Side-chain edits in a minibinder against an Fe2OG dioxygenase domain-containing protein

The target was an Fe2OG dioxygenase domain-containing protein from Pseudomonadota. Its binding site consisted mostly of loops, with some helix and strand, and offered both nonpolar and charged surface to an 80-residue helical minibinder.

Target sequence: MSENETKKDVPLTSIKQLENIRLNKNFCSIVHTDILSTKQCEAINKEIVPELWSDVSTKDTNIIKNIQRQPLPMNTDGWPLTYFLAGLKEADSEKFKFDLRGFMDNDAPTLWQFPKGSSYDWHVDIGNNFPTRKLSFIVQLSDPKDYEGGDVEFLNSKTDKESLRQQGKLIIFPSFITHRMSKVTKGVRHAIVGWVHGPTFF

Starting binder: MTKEEEFEKKIKIIEKLAKEVEKKHGETKVIRILKYGPGISYNLAGLKAYADSLDKNSEEFDKYLDKLIKVLEKDLKKEK

A model of the two together, with the target as the first chain:
Amino acid sequence: MSENETKKDVPLTSIKQLENIRLNKNFCSIVHTDILSTKQCEAINKEIVPELWSDVSTKDTNIIKNIQRQPLPMNTDGWPLTYFLAGLKEADSEKFKFDLRGFMDNDAPTLWQFPKGSSYDWHVDIGNNFPTRKLSFIVQLSDPKDYEGGDVEFLNSKTDKESLRQQGKLIIFPSFITHRMSKVTKGVRHAIVGWVHGPTFF
Amino acid sequence: MTKEEEFEKKIKIIEKLAKEVEKKHGETKVIRILKYGPGISYNLAGLKAYADSLDKNSEEFDKYLDKLIKVLEKDLKKEK
């Protein structure tokens, strides 16, 4: 610690074992649970104002193709977010145990549209532009029969695609997990996309 | 007029139109978006928060405000 005398240069050494560490073997889990009924999904879909779609823009057009979003209205009692909070809190307490602080106004959950031809290639949700994202979540709003393709896929993880497509499914994963959406080849997929924020991972 | 002054003017138009639409028609879809979407109110802070989510493109924010004005004007013209 003292700068008075520099000890001999310390070589990089291996450690025999990590000591006094907090271990979480579930750190990279993909969690999903049924959170909305089909009627609730349909009610949310009816809140779409077609004129208010804004392109989800990026400077790298190779990653995002033809995806739009618009604000997600919430009731004064907090619905539909209050339904997601139970699933998000349970997943965190059981799997991730992150330092979660909540939602940010400029990164609030929104309604997303994935028309025919849309895709979202391999990416992570966290980075220098979004350093406080901790958990990513998706709520499936479309009946899976209304579109083809548009599967949410995770790198090096086996997931049950049929289960993840189900209308009303809440999907939760750490924002550093590499994921994508395969091309929508028919129809239109709608979903809620959001992030839970906290201090930057250290 | 500066870009910021233009944005403030459009936000004031939206606030006025939204109040008129809500008075006439109650909570239409667009009123619900303005009251309960990103941010908590159809004031400058809420609209600015959503604009920031559009990746800092002031042109995209300006287009979004124009879309809002058009939808609100359309809603206001409907009969009860």

Nothing was measured at the bench, and all structures and changes in affinity came from computation. Edits always refer to the binder. Each variant was built on and compared with the baseline, the best design up to that point.

(1) Lys67Tyr caused a large fall in predicted affinity. In helix 4, Lys67 had donated a hydrogen bond to the backbone of target Trp53. The variant could not be placed reliably on the target, so its contacts were unknown. A rigid aromatic ring probably could not replace the flexible, charged donor, and the starting design remained the baseline.

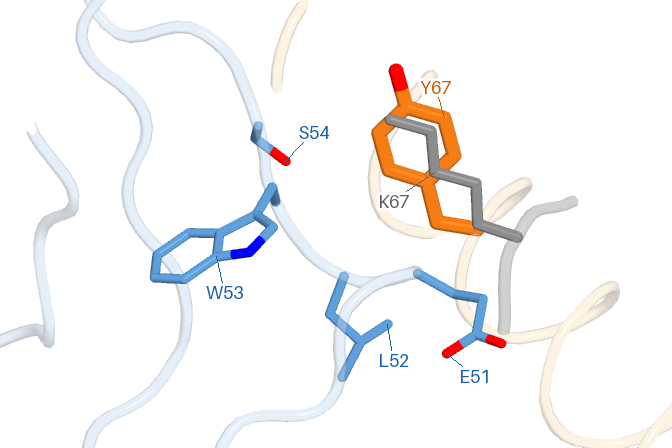
Lys67Tyr near target Glu51, Leu52, Trp53 and Ser54, with the old side chain gray, the new one orange and target residues blue. Only one of the repeated predictions is pictured each time, with dashes for its possible hydrogen bonds; the description keeps to bonds found in a majority of the models.

(2) With Arg32Trp+Glu60Ala, predicted affinity fell sharply. Arg32, in helix 2, had lain against target Glu47 and formed a salt bridge with it, while Glu60, in helix 4, had only grazed target Ser54 and Asp55. No dependable binding arrangement emerged. Tryptophan cannot make that salt bridge, a plausible cause, but the effects of the edits could not be separated, and neither was kept.

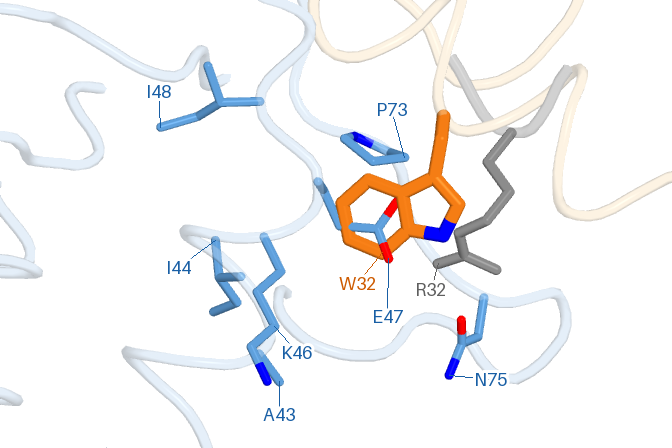
Arg32Trp, overlaid on the earlier design's pose, near target Lys46, Glu47 and Pro73.

(3) Lys29Ala+Val30Trp also lowered predicted affinity greatly and was discarded. In helix 2, Lys29 had hydrogen-bonded to the backbone of target Lys46 and rested on target Val49, which binder Val30 just reached. The variant's position on the target was uncertain. Removing the lysine's donor group, adding a bulky ring beside it, or both could have been responsible.

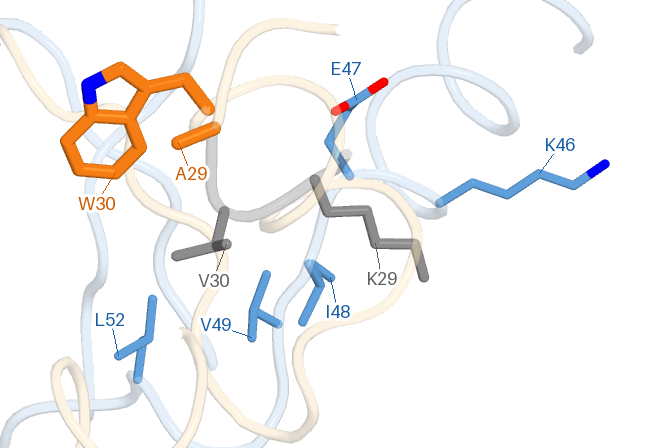
Lys29Ala+Val30Trp, overlaid on the earlier design's pose, beside target Lys46, Glu47 and Val49.

(4) Tyr64Phe raised predicted affinity and became the baseline. In helix 4, Tyr64 had packed against target Leu52 and Pro71, and Phe64 kept the proline contact. Binder Ile33 gained a contact with target Pro73, while binder Arg32 stopped packing against target Glu47. The edit removed only a hydroxyl, suggesting that this nonpolar patch suited a plain ring better.

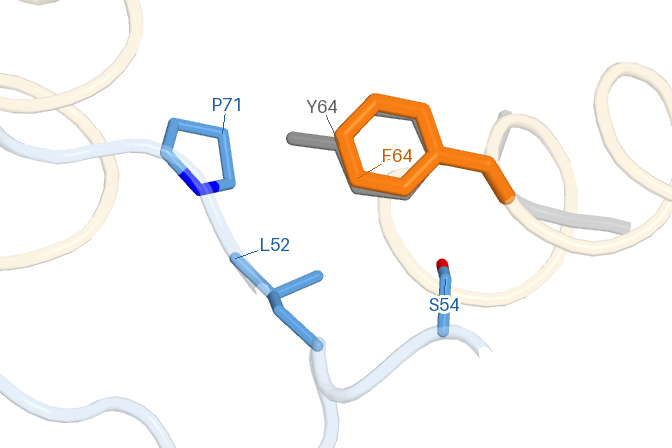
Tyr64Phe with target Leu52, Ser54 and Pro71.

(5) Lys74Arg left predicted affinity essentially unchanged, and the lysine was retained. Either residue at this helix 4 position formed a salt bridge with target Glu51, so positive charge seemed to matter more than the group carrying it. Elsewhere, binder Tyr36 lost its main-chain hydrogen bond with target Met74, and binder Pro38 lost contact with target Leu81, at no evident net cost.

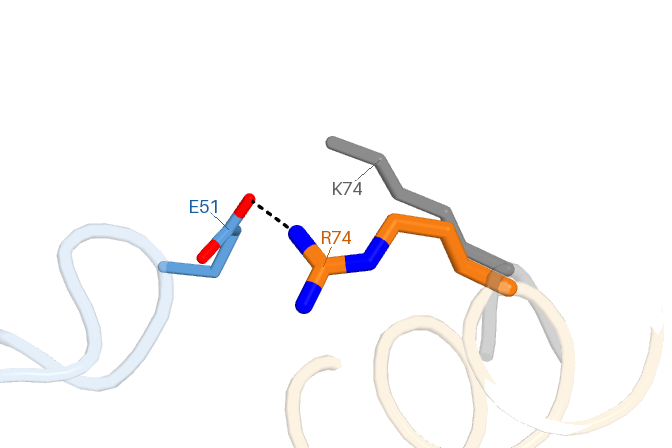
Lys74Arg beside target Glu51.

(6) Predicted affinity fell steeply with Lys29Glu+Asp52Gln, which was set aside. Binder Lys29 had bonded to the backbone of target Lys46 and lain against target Glu47 and Val49; Asp52, in helix 3, had brushed target Asn106. The modelled complex was too uncertain to interpret. Glutamate would remove the donor and bring negative charge near target Glu47. This was consistent with variant 3, although a second edit clouded both results.

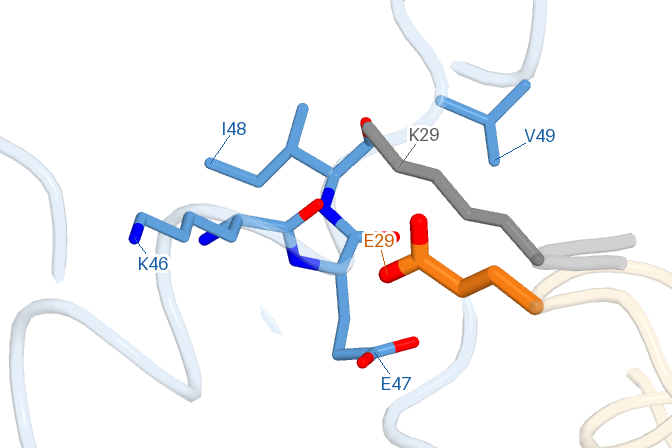
Lys29Glu, overlaid on the earlier design's pose, near target Lys46, Glu47 and Val49.

(7) Lys56Asp brought a rise in predicted affinity and was carried forward. This loop position had made no lasting contact with the target, and Asp56 came only marginally within reach of target Lys59. The main-chain bond between binder Tyr36 and target Met74 disappeared. Replacing repulsion with attraction near the target lysine may have helped, but the contacts alone did not explain the gain.

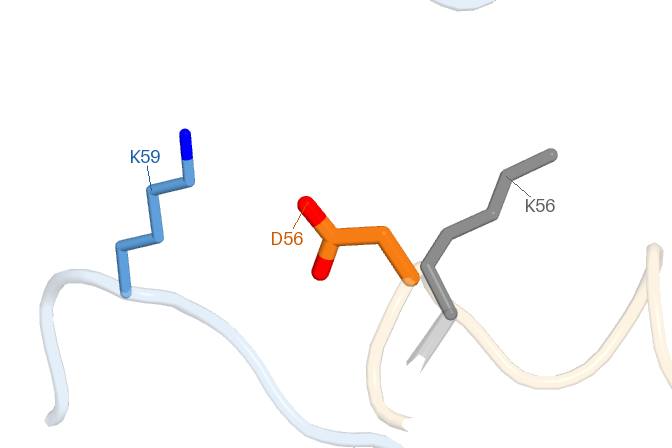
Lys56Asp and target Lys59.

(8) Under Leu44Val, predicted affinity held about level. Neither side chain at this helix 3 position engaged the target consistently, which probably explained why a smaller hydrophobic residue was tolerated. The baseline kept leucine.

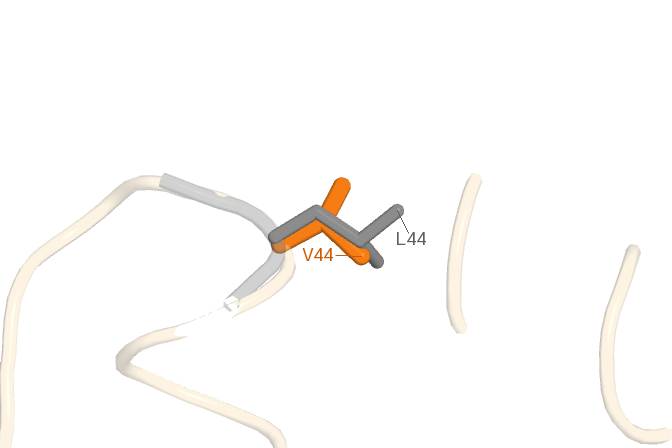
Leu44Val, with no target residue near enough to be drawn.

(9) Ser53Asp reduced predicted affinity and was not adopted. The backbone of Ser53, in helix 3, had hydrogen-bonded to target Arg69, whereas Asp53 made no persistent contact. Binder Pro38 picked up a contact with target Ala108. A carboxylate may have been poorly suited to a position close to the acidic target residues Asp105 and Asp107.

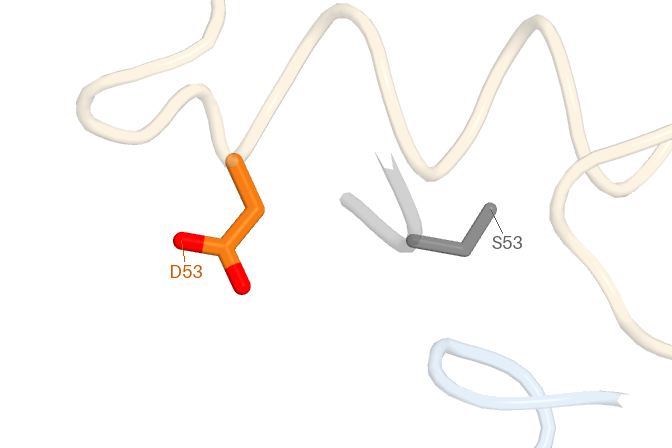
Ser53Asp, with the old binder overlaid on the new pose and no target residue near enough to be drawn.

(10) Predicted affinity fell with Tyr50Phe, so the tyrosine stayed. In helix 3, Tyr50 had rested against target Pro71, and Phe50 no longer held any contact. The substitution that helped at binder position 64 thus had the opposite effect here. The hydroxyl may have helped to seat the ring, although no hydrogen bond from it to the target was identified.

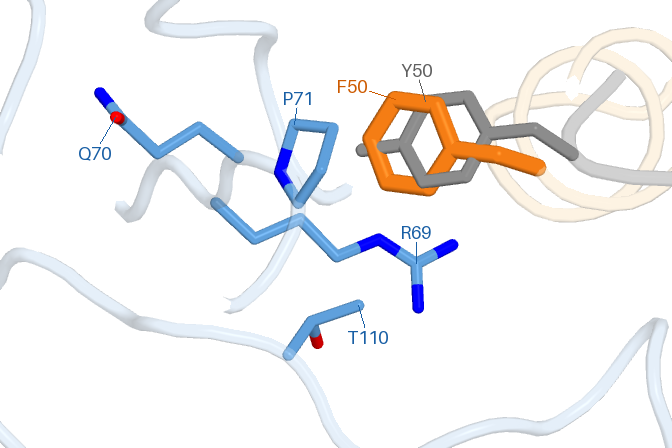
Tyr50Phe near target Arg69, Gln70, Pro71 and Thr110.

(11) Ser53Thr+Ser58Leu increased predicted affinity and gave a new baseline. Binder Thr53 kept the serine's backbone bond to target Arg69, added a main-chain bond with target Asn106, and hydrogen-bonded to the backbone of target Asp107 and Ala108. Binder Leu54 now packed against target Arg69, binder Asp55 formed a salt bridge with that arginine, and binder Asn57 bonded to target Ser57. Position 58, in helix 4, stayed clear of the target before and after. The contacts pointed to threonine, whose branched side chain may hold its hydroxyl more firmly, but leucine could have contributed by stabilizing its helix.

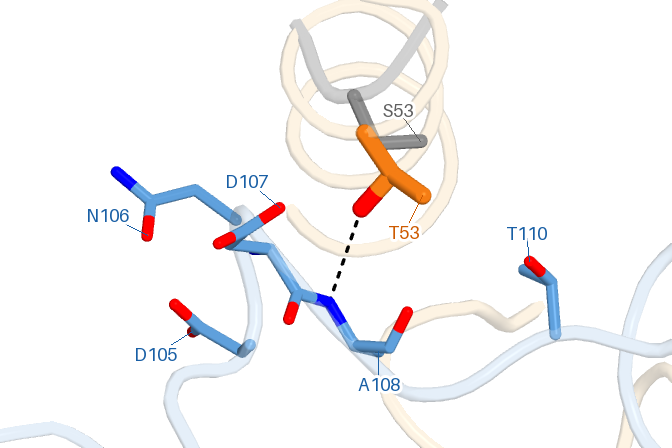
Ser53Thr beside target Asp105, Asn106, Asp107, Ala108 and Thr110.

(12) A large fall in predicted affinity followed Ile40Leu+Asn57Thr, both in loops, and the pair was dropped. Binder Leu40 lay against target Pro71 as isoleucine had, but binder Thr57 lost the asparagine's bond to target Ser57. Binder Thr53 lost its bonds to target Asn106 and Ala108, and the salt bridge from binder Asp55 to target Arg69 broke. Although binder Pro38 gained contact with target Ala108, the polar network appeared to have loosened.

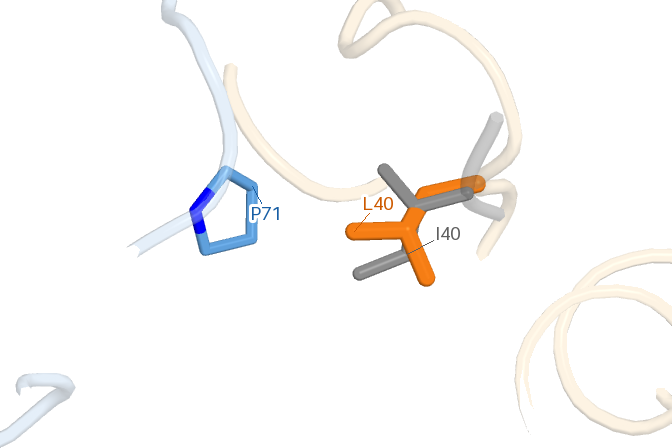
Ile40Leu against target Pro71.

(13) Ile33Lys+Asn57Thr lowered predicted affinity markedly, leaving the baseline in place. In helix 2, Ile33 had covered target Pro71 and Pro73. Lys33 instead packed against target Val49 and Pro71 and hydrogen-bonded to target Gln70 and the backbone of target Glu47 and Pro71. Binder Thr57 again made no stable contact, and binder Thr53, Asp55 and Glu60 lost their links to target Ala108, Arg69 and Asp55, respectively. The lysine's new bonds may not have repaid the cost of burying a charge, although the shared Asn57Thr edit was also suspect.

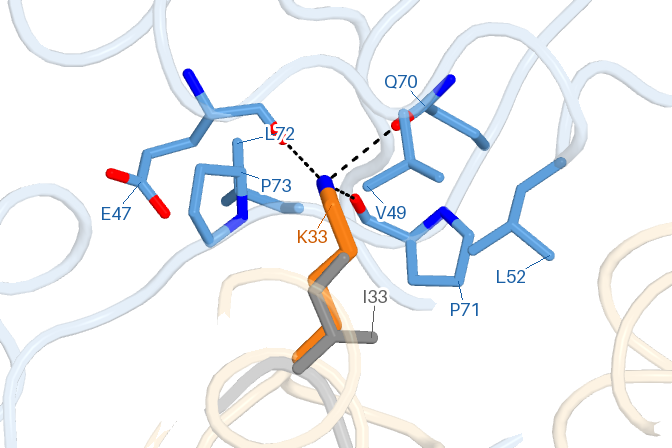
Ile33Lys among target Glu47, Val49, Gln70, Pro71 and Pro73.

(14) Asp55Leu produced a fall in predicted affinity and was not retained. This loop position exchanged its salt bridge with target Arg69 for packing against target Phe130. Binder Leu54 left the arginine and binder Thr53 lost its bond to target Ala108, while binder Tyr36 gained contact with target Met74. The hydrophobic contacts apparently did not compensate for the charge pair and the interactions around it.

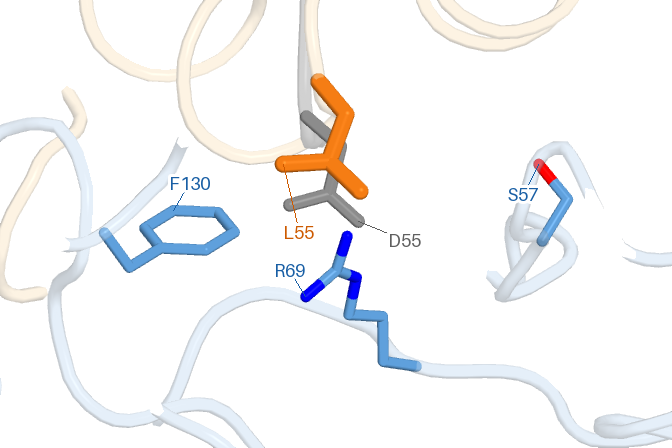
Asp55Leu near target Ser57, Arg69 and Phe130.

(15) With Ile40Leu alone, predicted affinity fell, and isoleucine was kept. Both loop residues contacted target Pro71, but with leucine, binder Pro38 gained contact with target Ala108 and binder Thr53 lost its bond there. The altered branching may have shifted the fit. The fall was smaller than in variant 12, and the salt bridge from binder Asp55 survived, suggesting that Asn57Thr had added to that earlier loss.

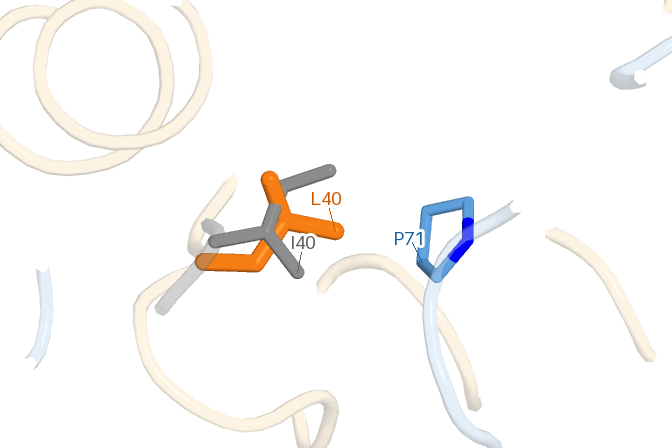
Ile40Leu as a single edit, beside target Pro71.

The best design overall was variant 11, carrying Ser53Thr+Lys56Asp+Ser58Leu+Tyr64Phe. Its predicted affinity was far above that of the starting binder, and its interface was modelled with confidence.

Final binder: MTKEEEFEKKIKIIEKLAKEVEKKHGETKVIRILKYGPGISYNLAGLKAYADTLDDNLEEFDKFLDKLIKVLEKDLKKEK

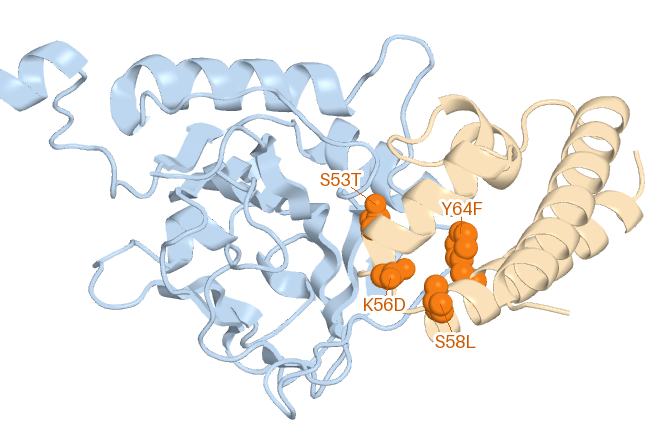
The whole final complex, with the target pale blue, the binder pale orange and side chains that differ from the start as orange spheres.

The predictions favored a binder that surrounded target Pro71 with Ile33, Ile40, Tyr50 and Phe64. Detail mattered there: isoleucine was preferred to leucine at 40, and the ring hydroxyl was favored at 50 but not at 64. Beside this patch, they favored a polar network in which binder Thr53 met the target's Asn106–Ala108 backbone, binder Asp55 paired with target Arg69, and binder Asn57 reached target Ser57. Aspartate was also preferred to lysine at binder position 56.

Along the target's Lys46–Trp53 stretch, the predictions favored long, positively charged binder side chains: Lys29 and Lys67 for backbone carbonyls, Arg32 for target Glu47, and lysine or arginine at 74 for target Glu51. They argued against tyrosine at binder position 67, aspartate at 53 and leucine at 55. Replacing binder Lys29, Arg32, Ile33 or Asn57 also looked unfavorable, although that evidence came only from paired edits.